Researcher: The target is glutaredoxin, with this sequence: MNKMNIIMYTKNNCPNCMRAEFMFSACPTPVNIEKRNVDENEEHYEFLTKIMRSNTLPTFLVPDTHGSYEENGKMYEGYHGFEENLGRLQELLGL

The starting antibody Fv, numbered sequentially along each chain, is: VH: QITLKESGPTLVKPTQTLTLTCTVSGFSLTSYDVHWIRQPPGKALEWLGVIWDDGYKDYNAAFMSRLTITKDNSKNQVVLTMNNMDPVDTATYYCARYEIELWTFDYWGQGTLVTVSS VL: DIQMTQSPSSLSASVGDRVTITCKASQDSDFGSAWYQQKPGKAPKLLIYDTSTRFTGVPDRFSGSGYGTDFTFTISSLQPEDIATYFCQQGGLRRATFGQGTKLEIK

Backbone model:
């Protein structure tokens, strides 16, 4: 699979999470979005808060060979917040 | 019974350092964050900062240069230190417990009024 | 940070009246809202969290609703003991912003 894999931390009833999902679904570039809902899984809540130290949702892990986080042998960088990172996300997606 | 209680001086002179202690009971400081929030007389509540269950700290940017929060888990104490007090810092200071399942504070101390004047 | 603008700043109503207070967030509130009751000389008491859920022991005459930027707090039938100032708060992941409060009086 040669799709980019982006991990998105979410919660229930999250307007900016929905806006991010809409942006990804409308994107012509193939991207796989792995959602991690912190209301459904305490491990996701703990990683978001105590590893990433994020205080916003959505929070993304974006593939980056120089990133701060490792998942399954791949490196990622954390993007905290949708609006705060909209330009970076759009550039990544060629939008 | 879950309680939080603020203690410390009620009168501070301008430029002095304020130290307030929040003593907690009925829960462990290794399991919950404790926040400091103040309320100037007749004004809105103002969030100052937090110390997390694991010791991580976060502060309101407006106070960051003169604010320190520490804790002693074994003594059930959370300590607020604020340098260079000014009359505009006159307020009731509260400590409060954050509950992650609520996304907000479930229990507050009774508060302590700190007056900053010559 | 998100600003919370609360209205009205004061309100006078009769026992049995339906009371409505609103808060508007400066941008979407991804953590919903909370509502507190504060009586003179006392600490705030939590009434509503996560926009619409009553905290334990809170009478069912208190309710909340909203989504995005607009949040509403309602007392369905005002009681004499409800005299207080009410504050909204943007819910948050370990940070908080508060509305300026609504002073509620019984006429």
């Amino acid at each position: 699979m040669n799709k980019m894999n982006i991990i998105m931390y979410t919660k229930n009833n999250c307007p900016n999470c929905m806006r991010a999902e809409f942006m990804f679904s409308a994107c012509p570039t193939p991207v796989n979005i792995e959602k991690r809902n912190v209301d459904e899984n305490e491990e996701h809540y703990e990683f978001l808060t105590k590893i990433m130290r994020s205080n916003t949702l959505p929070t993304f892990l974006v593939p980056d060979t120089h990133g701060s986080y490792e998942e399954n042998g791949k490196m990622y960088e954390g993007y905290h917040g949708f609006e705060e990172n909209l330009g970076r996300l759009q550039e990544l997606l060629g939008l | 019974q879950i309680t939080l209680k603020e203690s410390g001086p009620t009168l501070v002179k301008p430029t002095q350092t304020l130290t307030l202690t929040c003593t907690v009971s009925g829960f462990s400081l290794t399991s919950y964050d404790v926040h400091w929030i103040r309320q100037p007389p007749g004004k809105a509540l103002e969030w100052l900062g937090v110390i997390w269950d694991d010791g991580y700290k976060d502060y309101n940017a407006a106070f960051m240069s003169r604010l320190t929060i520490t804790k002693d888990n074994s003594k059930n104490q959370v300590v607020l230190t604020m340098n260079n007090m000014d009359p505009v810092d006159t307020a009731t200071y509260y400590c409060a417990r954050y509950e992650i399942e609520l996304w907000t504070f479930d229990y507050w101390g009774q508060g302590t009024l700190v007056t900053v004047s010559s | 940070d998100i600003q919370m603008t609360q209205s009205p700043s004061s309100l006078s109503a009769s026992v049995g009246d339906r009371v409505t207070i609103t808060c508007k967030a400066s941008q979407d509130s991804d953590f919903g809202s909370a509502w507190y009751q504060q009586k003179p000389g006392k600490a705030p008491k939590l009434l509503i969290y996560d926009t619409s859920t009553r905290f334990t022991g809170v009478p069912d005459r208190f309710s909340g609703s909203g989504y995005g930027t607009d949040f509403t707090f309602t007392i369905s039938s005002l009681q004499p003991e409800d005299i207080a100032t009410y504050f909204c708060q943007q819910g948050g992941l370990r940070r908080a912003t508060f509305g300026q409060g609504t002073k509620l009086e019984i006429k």

Modeller: All structures and binding effects here come from a computer model, and none is measured.

Researcher: What does VL Arg94Gly, in CDR-L3, do?

Modeller: It is predicted to be deleterious, so the starting design remains the reference, our best so far. The arginine sits near target Lys50, and removing that like charge might seem helpful. But the variant has no reliable pose, perhaps because glycine makes the loop too flexible.

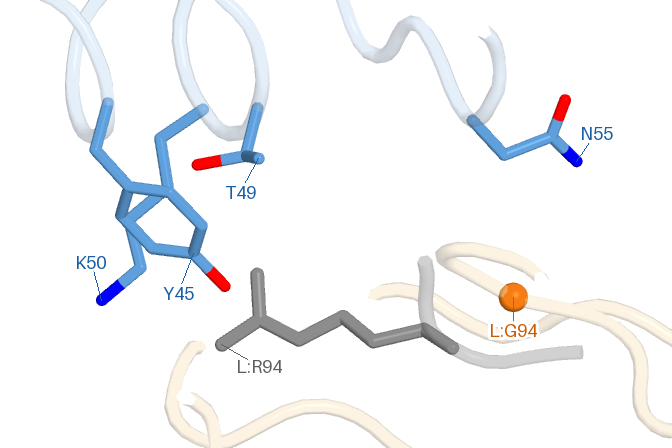
VL Arg94Gly near target Lys50 and Asn55, with the old side chain gray, the new one orange and target residues blue. Throughout, dashed lines are the polar contacts of just the one model drawn; the text goes by what most predictions agree on, which may be fewer bonds.

Researcher: How about VH Ile100Phe in CDR-H3 with VL Leu93Asn in CDR-L3?

Modeller: That variant is less likely to bind, by the model. Both original residues lie against Tyr45 on a target helix, and the leucine also reaches target Leu48, Thr49 and Asn55. The new arrangement is uncertain. Polar asparagine may suit this patch poorly, or phenylalanine may crowd it.

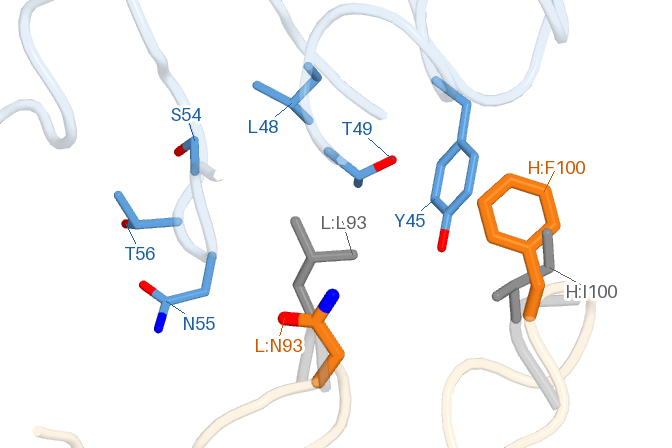
VL Leu93Asn and VH Ile100Phe with target Tyr45, Leu48, Thr49 and Asn55.

Researcher: And VH Tyr56Phe in CDR-H2 with VL Asp28Arg in CDR-L1?

Modeller: They are predicted to destabilize the complex greatly. In the reference, VH Tyr56 rests on target Arg53, while VL Asp28 touches target Pro15 and forms a salt bridge with target Arg19. The model cannot place the variant reliably. Reversing the charge beside that arginine is a plausible cause, though losing the tyrosine hydroxyl could contribute.

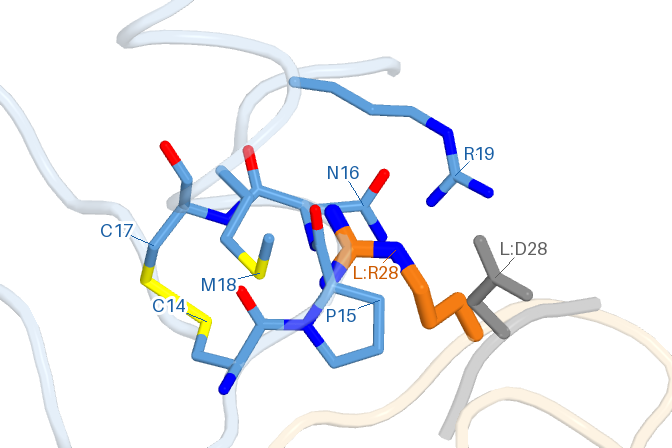
VL Asp28Arg beside target Pro15 and Arg19.

Researcher: What follows from VH Trp103Lys in CDR-H3 plus VL Leu93Tyr?

Modeller: The prediction is strongly deleterious, with no dependable pose. The tryptophan spans target Lys11, Val38 and Tyr45. Lysine gives up that broad ring and would bring a positive charge near target Lys11, while tyrosine may be too bulky for the leucine's place. Either could be responsible.

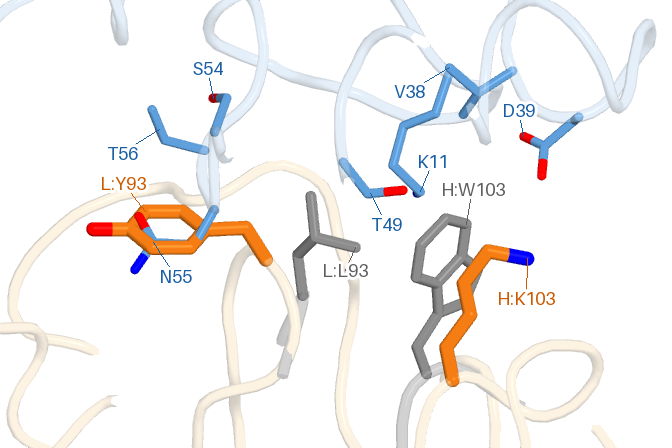
VL Leu93Tyr and VH Trp103Lys with target Lys11, Val38, Thr49 and Asn55.

Researcher: What about VL Arg95Leu alone, in CDR-L3?

Modeller: Binding becomes less likely, by the model, and the start is still the reference. The arginine lies against Asn55 in a target loop. A shorter, branched hydrophobic side chain may be a poor partner for that polar residue, but the pose is too uncertain to tell.

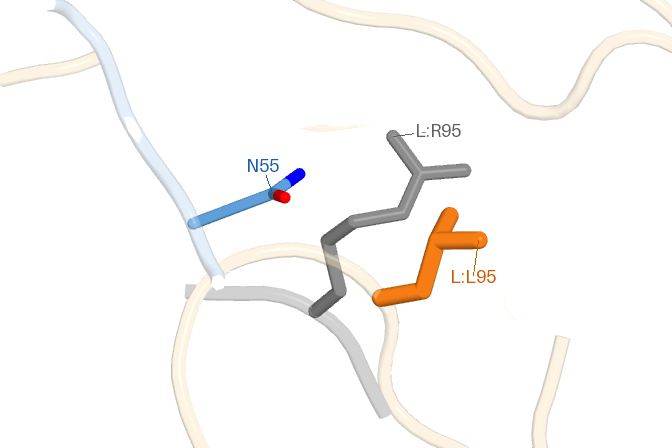
VL Arg95Leu beside target Asn55.

Researcher: Suppose the step combines VH Trp52Phe, in CDR-H2, with VH Ile100Arg.

Modeller: That is predicted to be beneficial, and both swaps enter the reference. VH Arg100 keeps the contact with target Tyr45, adding a salt bridge to target Glu42 and a hydrogen bond to the backbone of target Val38. At VH position 52, tryptophan covers target Thr49, Lys50 and Arg53, whereas phenylalanine meets only the lysine.

The pose also shifts, and VH Asp54 trades its salt bridge from target Arg53 to Lys50. The new polar contacts may outweigh the lost packing, but neither swap can be credited alone.

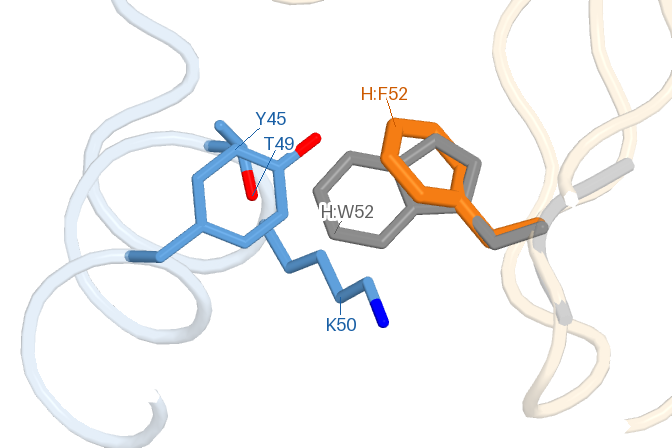
VH Trp52Phe with target Tyr45, Thr49 and Lys50.

Researcher: What if VH Phe52Trp restores the tryptophan, alongside VL Arg95Pro?

Modeller: The pair is predicted to destabilize the complex and is not kept. The larger ring reaches target Tyr45 and Thr49 as well as Lys50. However, VL Arg95 makes a backbone hydrogen bond to target Asn55 in the reference, and proline only grazes that residue. Proline's lack of an amide hydrogen may matter here. VH Tyr56 and VH Arg100 also lose hydrogen bonds to the target backbone.

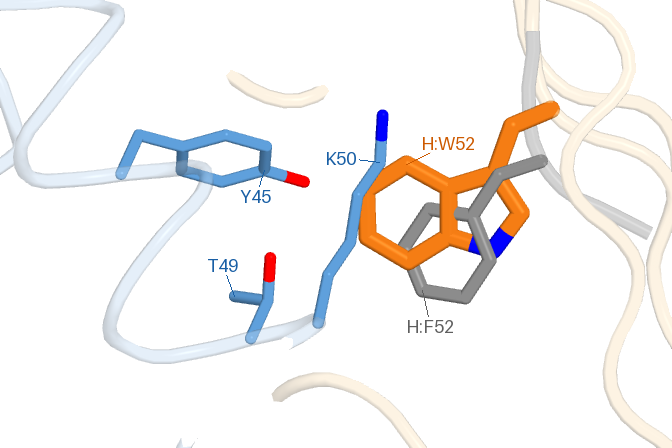
VH Phe52Trp with target Tyr45, Thr49 and Lys50.

Researcher: How do VH Ser31Lys, in CDR-H1, and VH Arg100Glu fare?

Modeller: By the model, this variant is far less likely to bind. Neither residue at VH position 31 has a consistent target contact. VH Glu100 still lies against target Tyr45, but the salt bridge to target Glu42 gives way to neighbouring negative charges, and the bond to the target Val38 backbone disappears. Repulsion is a reasonable inference, although the swap is not isolated.

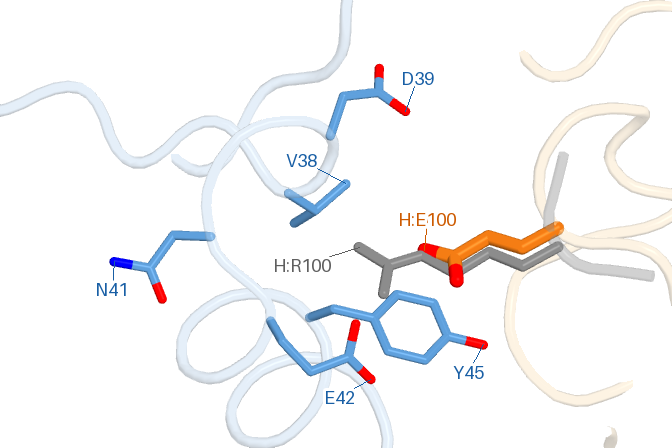
VH Arg100Glu near target Val38, Glu42 and Tyr45.

Researcher: In CDR-L1, what about VL Asp30Tyr with VL Phe31Trp?

Modeller: Together they are predicted to be highly deleterious. The aspartate fits against target Cys14 and Asn16, hydrogen bonding to the latter's backbone, and the phenylalanine contacts target Lys11, Thr56 and Leu57. Both replacements are larger and may not fit, though no trustworthy pose shows where they go.

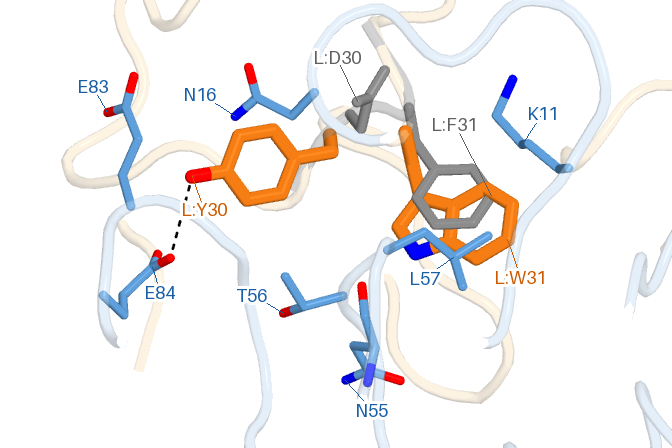
VL Asp30Tyr and VL Phe31Trp with target Lys11, Asn16, Thr56 and Leu57.

Researcher: And VL Gly92Leu, in CDR-L3?

Modeller: It is predicted to be neutral, so the reference keeps glycine. The glycine only brushes target Asn55, and leucine finds no lasting partner. VL residues 93 to 95 lose their backbone hydrogen bonds to that asparagine, while VL Arg94 gains a different bond to it and VH Trp103 regains contact with target Lys11. These changes may roughly cancel.

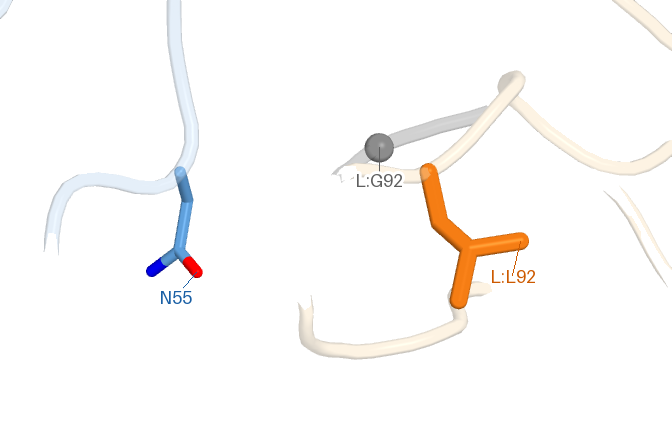
VL Gly92Leu near target Asn55.

Researcher: What does VL Ser29Ile do in CDR-L1?

Modeller: It is predicted to stabilize the complex and joins the reference. The local contacts do not explain this: serine touches target Thr56 and shares a backbone hydrogen bond with target Leu57, whereas isoleucine hardly reaches target Pro15.

The benefit may be indirect. VH Asp54 returns from target Lys50 to Arg53 and escapes the like charge of target Glu46. VH Tyr56 again rests on target Arg53, and VH Arg100 packs against target Glu42, though VH Phe52 leaves target Lys50.

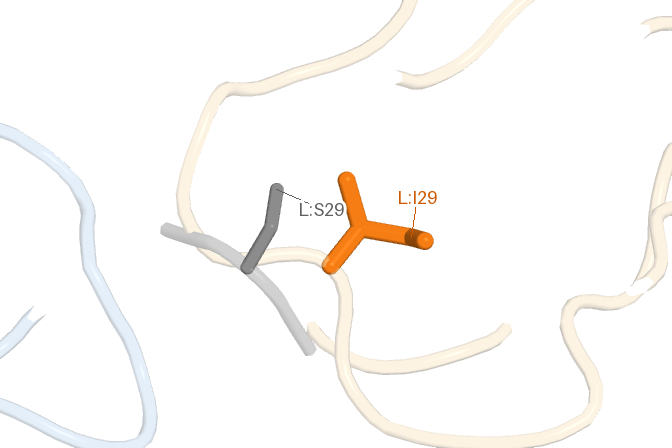
A close-up of VL Ser29Ile.

Researcher: How about VH Arg100Pro together with VL Arg94Thr?

Modeller: The model makes this variant more likely to bind, and it becomes the reference. Proline retains the contact with target Tyr45 but gives up salt bridges to target Glu42 and Glu46. Threonine preserves the packing and backbone hydrogen bond with target Asn55, losing a bond to the backbone of target Arg53.

Those losses do not account for a gain. Proline might steady CDR-H3, or threonine might ease repulsion near the target's basic residues without glycine's flexibility.

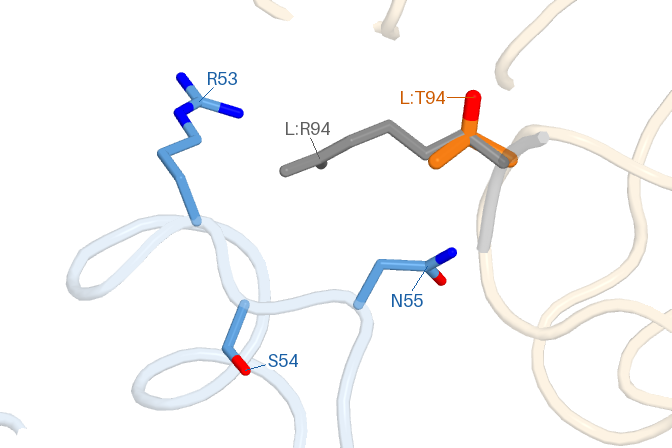
VL Arg94Thr beside target Arg53, Ser54 and Asn55.

Researcher: What happens with VH Tyr56Thr and VH Trp103His?

Modeller: A large destabilization is predicted. The tyrosine lies against target Arg53, and the tryptophan now hydrogen bonds to target Asp39 besides covering target Lys11, Val38 and Tyr45. Shrinking both side chains probably removes useful surface, though the variant cannot be positioned with confidence.

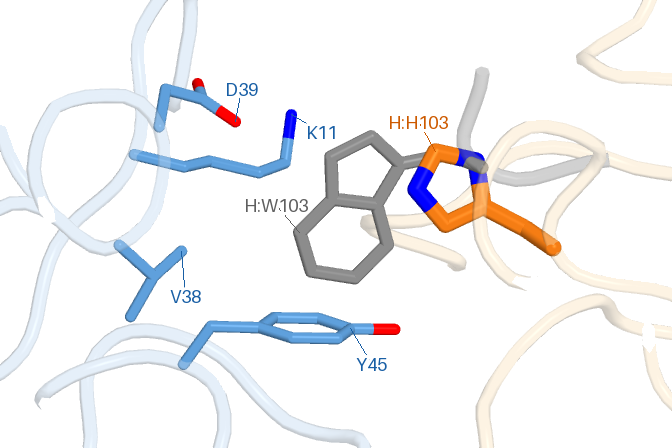
VH Trp103His with target Lys11, Val38, Asp39 and Tyr45.

Researcher: And VH Asp54Glu by itself, in CDR-H2?

Modeller: It is predicted to be strongly deleterious, despite preserving the charge. Aspartate forms a salt bridge with target Arg53, but glutamate holds no stable contact. VH Asp53 also loses its bridge to target Lys50, and VL Asp50 ends up near the like charge of target Asp39. One extra methylene seems enough to upset the geometry of these charge pairs.

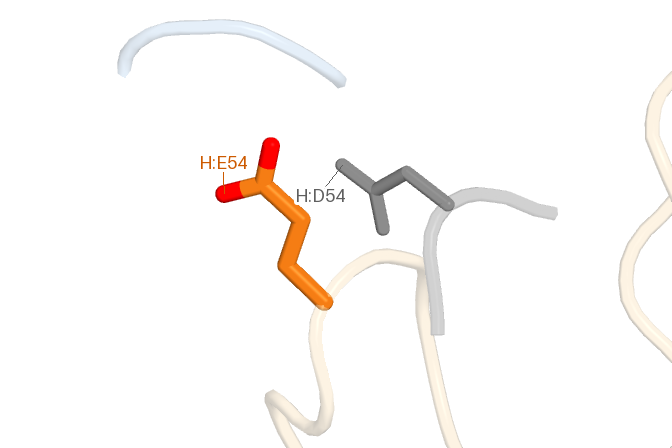
A close-up of VH Asp54Glu.

Researcher: What if VH Trp103His is paired with VL Phe31Met?

Modeller: Binding is much less likely, by the model. Histidine keeps target Lys11 and Tyr45 but loses Val38 and the hydrogen bond to Asp39. Methionine touches target Lys11 and Leu57, where phenylalanine runs along target Asn55, Thr56 and Leu57. Added contacts from VL Leu93 and VL Thr94 apparently cannot make up for changing both rings.

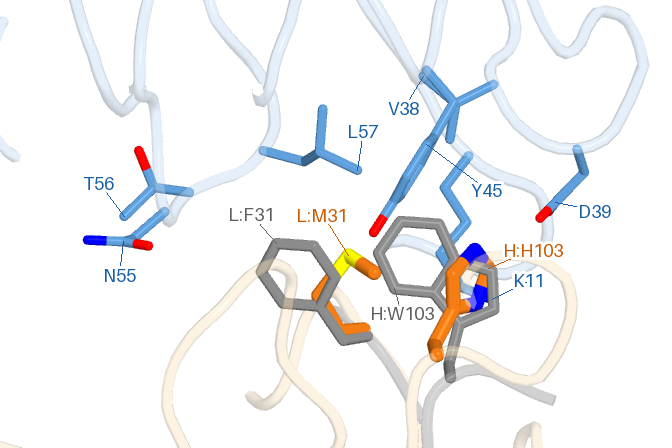
VH Trp103His and VL Phe31Met with target Lys11, Val38, Tyr45 and Leu57.

Researcher: How does VL Asp30Glu with VL Phe31His compare?

Modeller: This step is predicted to destabilize the complex severely, leaving the reference unchanged. The aspartate hydrogen bonds to both the backbone and side chain of target Asn16. Glutamate may overshoot that position, and histidine may be too polar beside target Leu57. Without a reliable pose, both remain inferences.

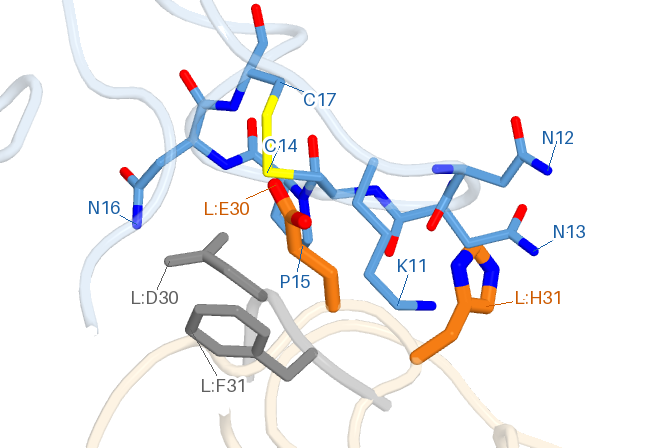
VL Asp30Glu and VL Phe31His near target Lys11, Cys14 and Asn16.

Researcher: Which design ranks highest overall?

Modeller: The one carrying VH Trp52Phe, VH Ile100Pro, VL Ser29Ile and VL Arg94Thr. By the model, it is far more likely to bind than the start, and its interface is predicted confidently.

Its sequence is: VH: QITLKESGPTLVKPTQTLTLTCTVSGFSLTSYDVHWIRQPPGKALEWLGVIFDDGYKDYNAAFMSRLTITKDNSKNQVVLTMNNMDPVDTATYYCARYEPELWTFDYWGQGTLVTVSS VL: DIQMTQSPSSLSASVGDRVTITCKASQDIDFGSAWYQQKPGKAPKLLIYDTSTRFTGVPDRFSGSGYGTDFTFTISSLQPEDIATYFCQQGGLTRATFGQGTKLEIK

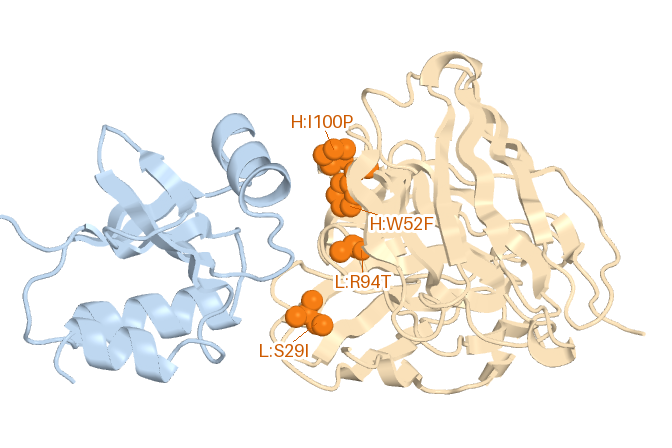
The whole final complex, with the target pale blue, the binder pale orange and side chains that differ from the start as orange spheres.

Researcher: So what does this target want from a binder?

Modeller: The predictions favor aspartates facing its basic residues: VH Asp53 at target Lys50, VH Asp54 at target Arg53, VL Asp28 at target Arg19 and VL Asp50 at target Lys11. VL Asp30 adds hydrogen bonds to target Asn16.

They also favor aromatic packing, with VH Trp103 across target Lys11, Val38 and Tyr45, VH Tyr56 on target Arg53, and VL Phe31 along target residues 55 to 57. Nonpolar VH Pro100 and VL Leu93 meet target Tyr45, while the backbone of VL Leu93 and VL Thr94 holds target Asn55. Isoleucine is preferred to serine at VL 29, despite little direct contact.

Single swaps argue against glutamate at VH 54, glycine at VL 94 and leucine at VL 95. Less directly, the paired predictions discourage replacing the interface aromatics or VL Leu93, enlarging VL Asp30, and placing proline at VL 95, a positive charge at VL 28 or a negative charge at VH 100.